Engineer: How does a binder cover a small nonpolar patch while satisfying the charged side chains around it? That is the problem on this helix-and-strand surface of a bacterial class I SAM-dependent methyltransferase.

The target is: MDKKRTCSQRLKAVVEALPLKPGIRVLEIGCGPGAAAREIVKHIGKGYVLAIDRSEKAIAQAVKNSEEEIRSGRLSFRKAAVEDFLLEPDEQPFDIAFAVRVGALDGRHPGKGEQALPKIAGALTENGKLYIDGGNPLREIPITGYR

The starting minibinder is: MLALLEAVKRNLGLDERVIEEMYRKLIRNYGPPAEEYFRLAMAGDEEGLREFARRYGRHVGVFSILYDLVARAGRGDREAYELLVLIVS

Predicted starting complex, target first:
Amino acid sequence: MDKKRTCSQRLKAVVEALPLKPGIRVLEIGCGPGAAAREIVKHIGKGYVLAIDRSEKAIAQAVKNSEEEIRSGRLSFRKAAVEDFLLEPDEQPFDIAFAVRVGALDGRHPGKGEQALPKIAGALTENGKLYIDGGNPLREIPITGYR
Amino acid sequence: MLALLEAVKRNLGLDERVIEEMYRKLIRNYGPPAEEYFRLAMAGDEEGLREFARRYGRHVGVFSILYDLVARAGRGDREAYELLVLIVS
């Protein structure tokens, strides 16, 4: 079985399990070349995705791959490490955050989670939630202690 | 934008036609807002950049990425240039 097809079906399942709706604002953490971000855009109508990654090369590839979505105003990319992330001035908070394969957030590296979780909480609305892949098919990561 | 691209040409030893094509691709894909962003950023116009961000909020990220790469390439940063080529190719 082609591993690329398998990953694509899993990615779609994860995205479909997110509580997406028209108009939602989504923060994706660790976006790589943008595949999940582009898939999320298909489900949000006039919503908005901001996708971040610490790798400048990943961000350049994501911008190249996503010109239509960027031009439509529904997707933006930003080079950022999550532990340093802050909303820009006048930037509205996000309704949900989603992280793909981010070890700092899955409990395996608690010290890195302690650096990242307050930043994520600060970027979300009061009722915003953080999801990661790796559950069935999603897992929510509690952030209420950081609000 | 043209002034920074001329610095890229000079400091990386590029052919004039390469820079002309880069400029056309940037304008075609990102248009007048990218030119405005570059002008404000080159002038150090902090108030103008804040107002630009308020008007073009969801697009500011891409303009900032492009400006940073072009400015770094203009100072001779070949890695920044290669990423810029990747984006506009």

Analyst: All structures and binding outcomes here are computed, and none is confirmed by measurement.

Engineer: Does the binder change Arg58His weaken binding?

Analyst: No, it is predicted to strengthen it, and is carried forward. Both loop residues rest against target Tyr48 and Gly73 and make a backbone hydrogen bond to target Ser76. Binder His59 gains contact with target Arg71, while binder Arg54 loses its salt bridge to target Asp90, so the contacts leave the gain unexplained.

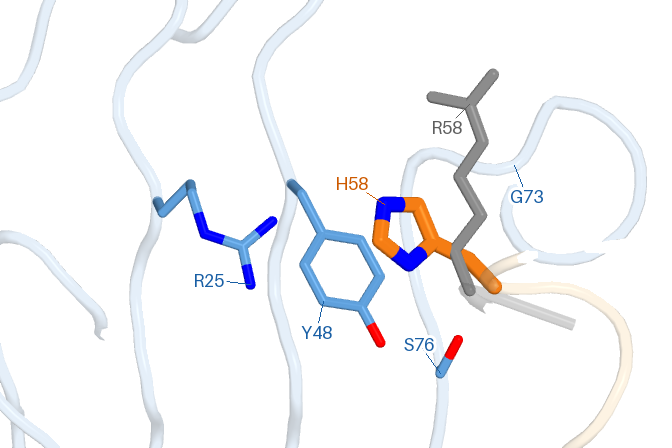
Arg58His near target Tyr48, Gly73 and Ser76, with the old side chain gray, the new one orange and target residues blue. Here and below, any dashes link polar atoms that lie close in one sampled model; a bond that most other predictions lack is treated as absent in the text.

Engineer: Characterise the binding outcome of His58Val/Leu86Asp/Ile87Met.

Analyst: Greatly impaired in the prediction, with no reliable placement. Binder Leu86 and Ile87 normally cover the target helix around Ala60. Burying an aspartate there could be costly, but the three changes cannot be separated.

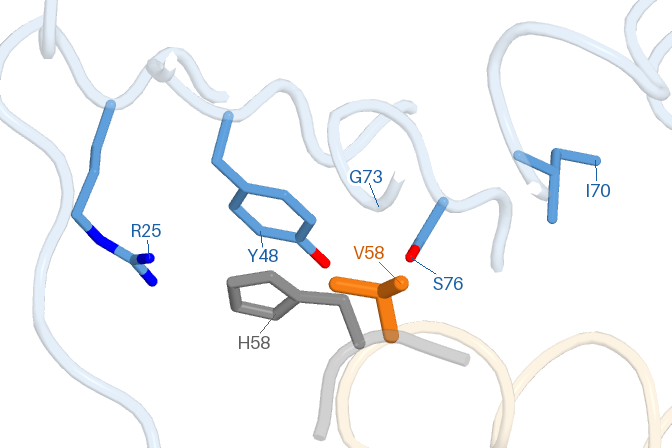
His58Val beside target Tyr48 and Gly73.

Engineer: Give a verdict on His59Glu/Ile65Met/Arg72Asn: tighter, looser or the same?

Analyst: Much looser, as modelled, and the binding geometry is uncertain. The original residues meet target Arg71, the Ile59 patch and Glu56 respectively. Giving up the salt bridge to Glu56 may contribute.

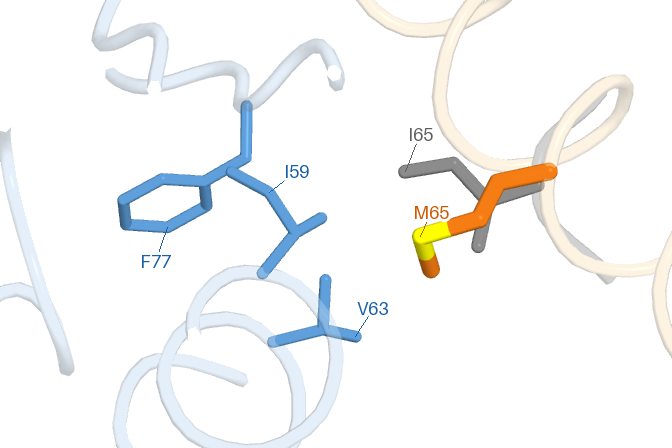
Ile65Met, laid onto the earlier pose, near target Ile59, Val63 and Phe77.

Engineer: Is Gly57Pro favourable or unfavourable for binding?

Analyst: Favourable, by prediction, and it joins the best design so far. Glycine has no steady contact, and proline only grazes target Tyr48. However, binder His58 trades its hydrogen bond to target Ser76 for bonds to target Arg25 and the Gly73 backbone, and binder Arg54 regains target Asp90. Proline may stiffen the loop in a useful shape.

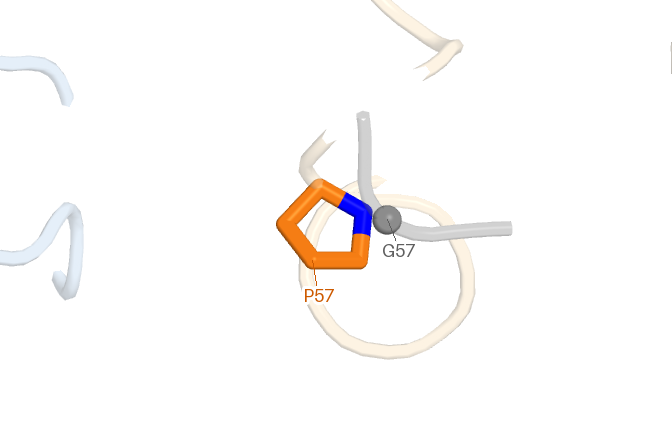
Gly57Pro in the binder.

Engineer: Should I expect Ile87Phe to boost binding?

Analyst: No, expect a steep decline. Isoleucine fits against target Ala60 and Val63, whereas the variant has no dependable bound arrangement. The ring is probably too bulky where these helices meet.

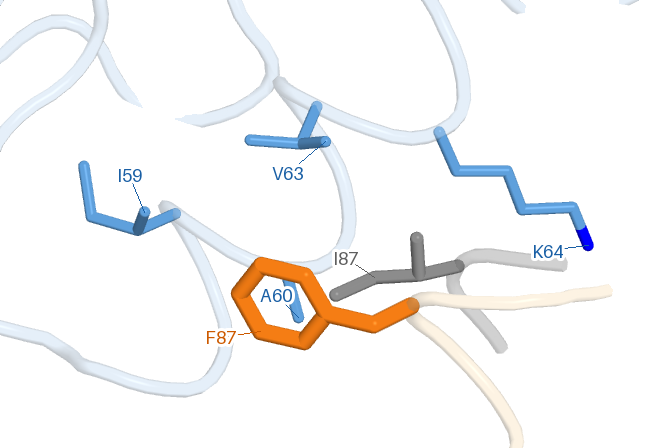
Ile87Phe beside target Ala60 and Val63.

Engineer: Does Ile65Gln weaken binding?

Analyst: Yes, the predicted loss is large. Isoleucine lies against target Ile59 and Phe77; with glutamine, no convincing complex emerges. An amide on that nonpolar patch would likely shed water without finding hydrogen-bond partners.

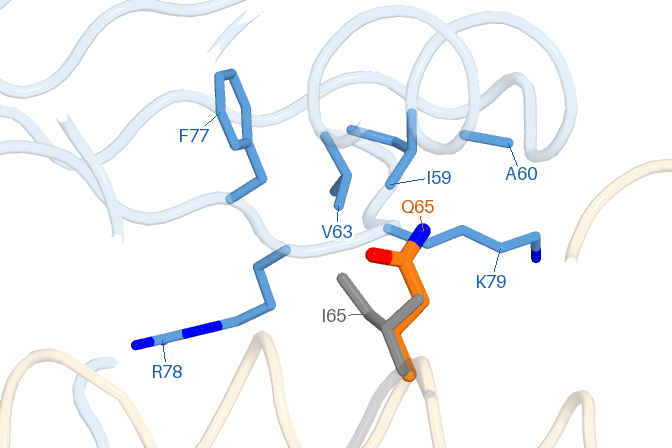
Ile65Gln, laid onto the earlier pose, near target Ile59 and Phe77.

Engineer: Characterise the outcome of Ile65Phe.

Analyst: Computed binding is essentially unchanged, so isoleucine stays. The ring keeps target Ile59 and exchanges Phe77 for Glu56 and Ala60, while target Val63 passes from binder Ile87 to Val62. This position seems to have room for a larger hydrophobic group.

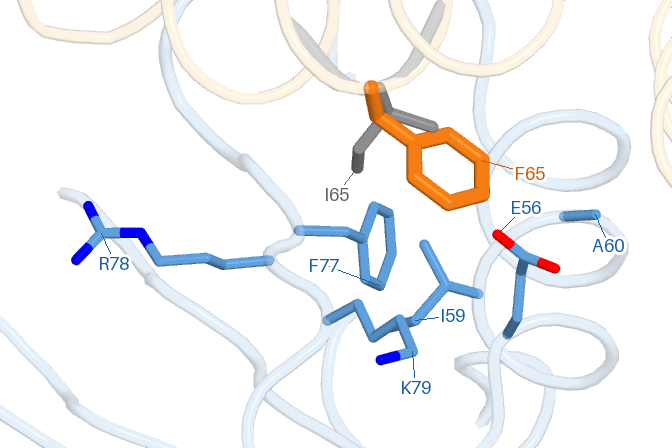
Ile65Phe near target Glu56, Ile59 and Ala60.

Engineer: What is the verdict on Leu86Ala: tighter, looser or the same?

Analyst: Looser, as predicted. Leucine covers target Ala60 and Gln61, while alanine merely brushes target Lys64. A methyl group is probably too short to cover that surface.

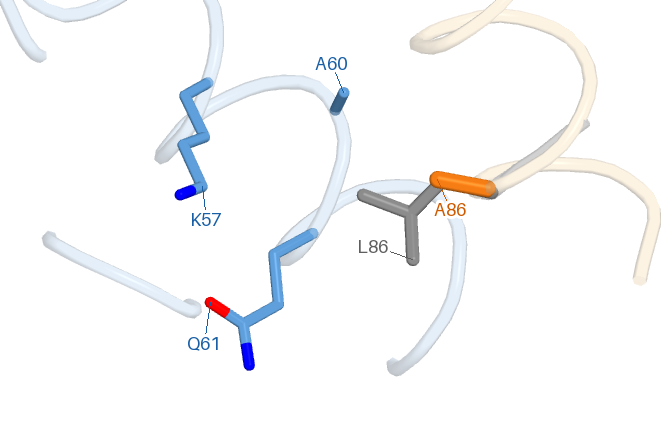
Leu86Ala beside target Ala60 and Gln61.

Engineer: State whether Arg28Glu/Ala34Leu/His58Arg is favourable or unfavourable.

Analyst: Neither; it is modelled as neutral and is not kept. Binder positions 28 and 34 make no steady contact either way. Binder Arg58 adds hydrogen bonds to the target backbone at Lys46 and Gly47, but puts a like charge beside target Arg25, where histidine makes a hydrogen bond. These effects may cancel.

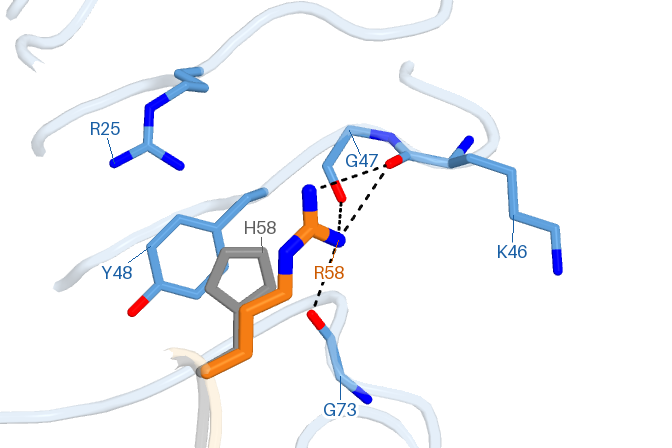
His58Arg near target Arg25, Lys46 and Gly47.

Engineer: Should I expect a boost from Ile65Glu/Leu86His/Ser89Trp?

Analyst: No, expect a large decline, with no trustworthy placement. Polar groups replace the hydrophobic ones facing target Ile59, Phe77 and Ala60, and a bulky ring replaces a serine lightly touching target Lys64. Any of these could contribute.

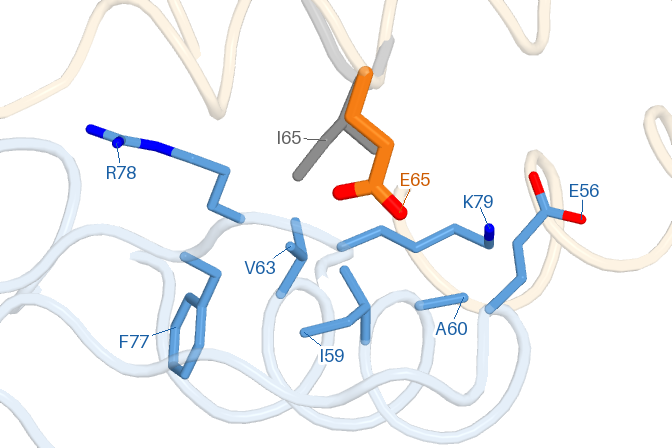
Ile65Glu, laid onto the earlier pose, near target Ile59 and Phe77.

Engineer: Does Asp68Asn weaken binding?

Analyst: No, predicted binding looks unaffected, and aspartate stays. Asparagine removes a like charge near target Glu56 and keeps only a faint contact, which suggests the repulsion costs little.

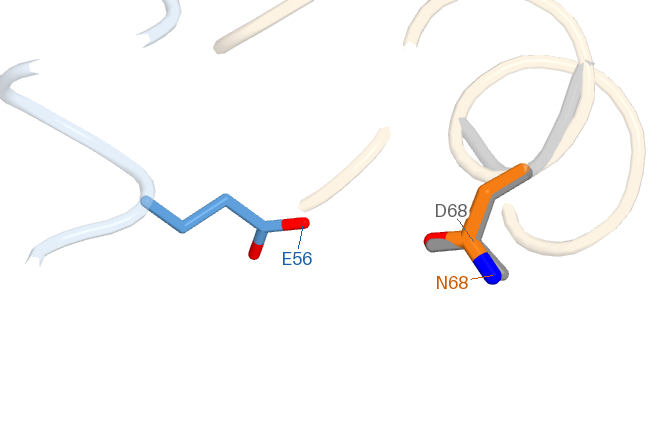
Asp68Asn beside target Glu56.

Engineer: How would you characterise Asn29Lys?

Analyst: Modelled binding is about the same, so it is not adopted. A salt bridge replaces the hydrogen bond to target Glu67, while binder Ile65 loses target Ile59. The new charge pair apparently brings no net advantage.

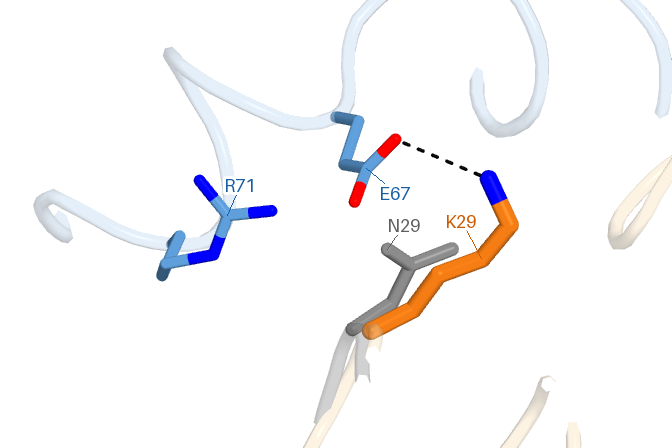
Asn29Lys near target Glu67 and Arg71.

Engineer: Tighter, looser or the same for Arg54Lys/Ile65Val/Ile87His?

Analyst: Far looser, by prediction, and the binder cannot be placed with confidence. The originals meet target Asp90, the Ile59 and Phe77 patch, and Ala60 and Val63 respectively. Poorer nonpolar packing is plausible, though no change is isolated.

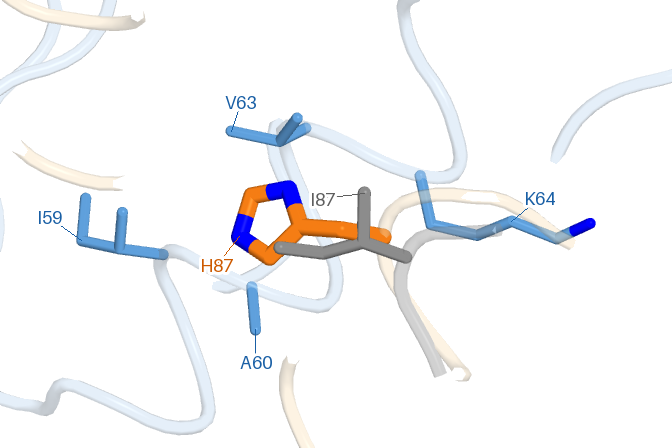
Ile87His, laid onto the earlier pose, near target Ala60 and Val63.

Engineer: Is Pro57Phe/Val62Leu/Arg72Asn favourable or unfavourable?

Analyst: Strongly unfavourable in the prediction, with no settled complex. It removes the loop proline near target Tyr48, enlarges the residue against target Ile70 and removes the charge paired with target Glu56. Their shares of the loss are unknown.

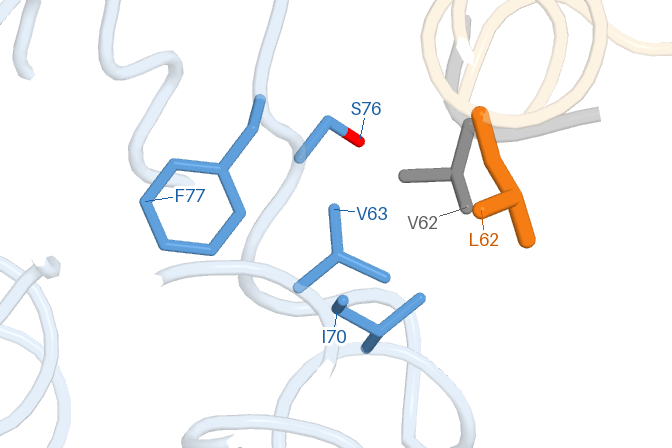
Val62Leu near target Val63 and Ile70.

Engineer: Should I expect Arg28Glu/Ala34Leu/Gly61Asp to boost binding?

Analyst: Yes, a boost is predicted, and all three enter the best design so far. Glycine only skims target Ser76 and Phe77, whereas aspartate forms a salt bridge with target Arg78, despite target Glu91 nearby. Binder Asn29 and Tyr30 gain target Arg71, and binder Val62 gains target Val63, though binder Ile65 loses target Phe77. Aspartate is the likeliest cause, since the other two make no steady contact and appear in a neutral trial, but it is not tested alone.

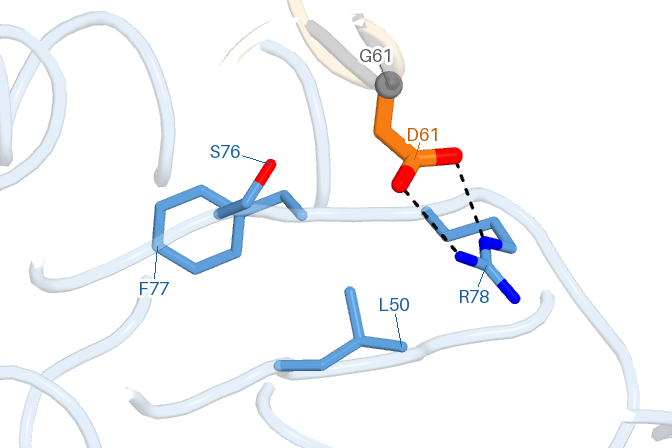
Gly61Asp near target Ser76, Phe77 and Arg78.

Engineer: Does His58Pro weaken binding?

Analyst: Yes, greatly, as computed. Proline still touches target Tyr48 and Gly73, but a backbone bond to target Ser76 replaces the hydrogen bonds to Arg25 and Gly73. Binder Tyr30 and Ile87 also lose contacts, suggesting that the disturbance spreads beyond the loop.

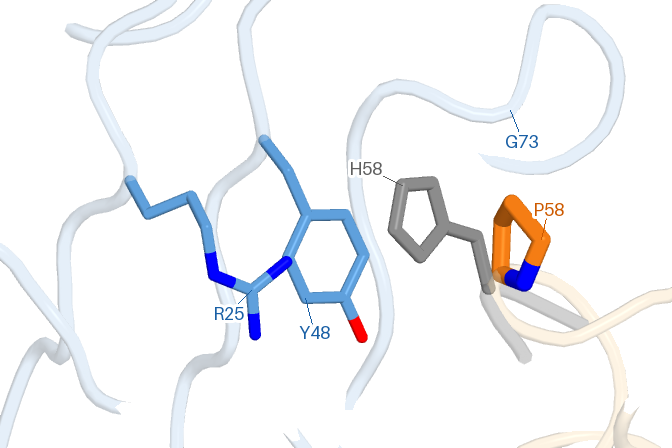
His58Pro beside target Arg25, Tyr48 and Gly73.

Engineer: Characterise the outcome of Arg72Leu.

Analyst: Predicted binding is severely impaired. The salt bridge to target Glu56 disappears, leucine finds no steady partner, and binder Tyr30 leaves target Ile70 and Arg71. That charge pair probably helps hold the binder in position.

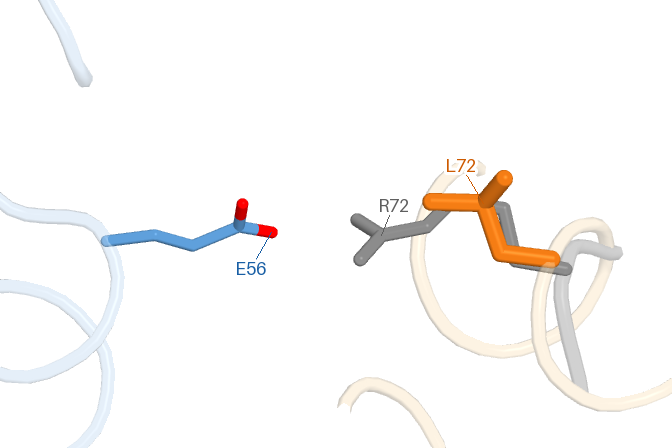
Arg72Leu near target Glu56.

Engineer: Give a verdict on Asn29Tyr/Val62Leu/Arg72Asn.

Analyst: Much looser, as modelled. Tyrosine loses the hydrogen bonds to target Glu67 and Arg71, leucine keeps target Val63 but loses Ile70, and asparagine scarcely reaches target Glu56. Every variant lacking binder Arg72 fares badly, though all three changes may matter here.

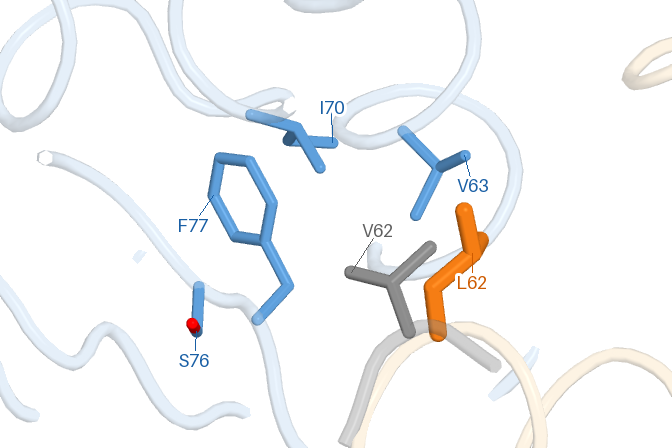
Val62Leu beside target Val63, Ile70 and Phe77.

Engineer: Which design comes out best overall?

Analyst: The one carrying Arg28Glu/Ala34Leu/Gly57Pro/Arg58His/Gly61Asp. It is predicted to bind far better than the start, with a confidently modelled interface.

Its sequence is: MLALLEAVKRNLGLDERVIEEMYRKLIENYGPPLEEYFRLAMAGDEEGLREFARRYPHHVDVFSILYDLVARAGRGDREAYELLVLIVS

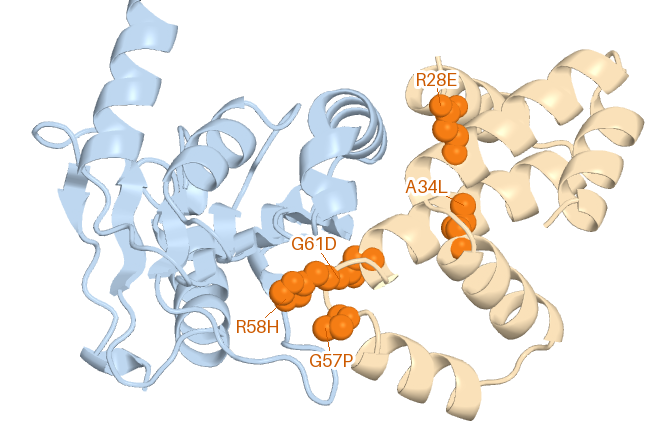
The final complex, with the target pale blue, the binder pale orange and side chains that differ from the start as orange spheres.

Engineer: What does this target want from a binder?

Analyst: The predictions favour a hydrophobic centre over target Ile59, Ala60, Val63 and Ile70. On the binder, that means isoleucine or phenylalanine at 65, leucine at 86 and isoleucine at 87, with Val62 alongside. Around it they favour matched polar partners: binder Arg72 for target Glu56, binder His58 for target Arg25 and the Gly73 backbone, with proline just before it, and probably binder Asp61 for target Arg78.

They disfavour a polar residue at binder position 65, a bulky ring at 87, alanine at 86, proline at 58 and loss of the positive charge at 72. Neutralising binder Asp68 or adding a positive charge at 29 brings no predicted gain.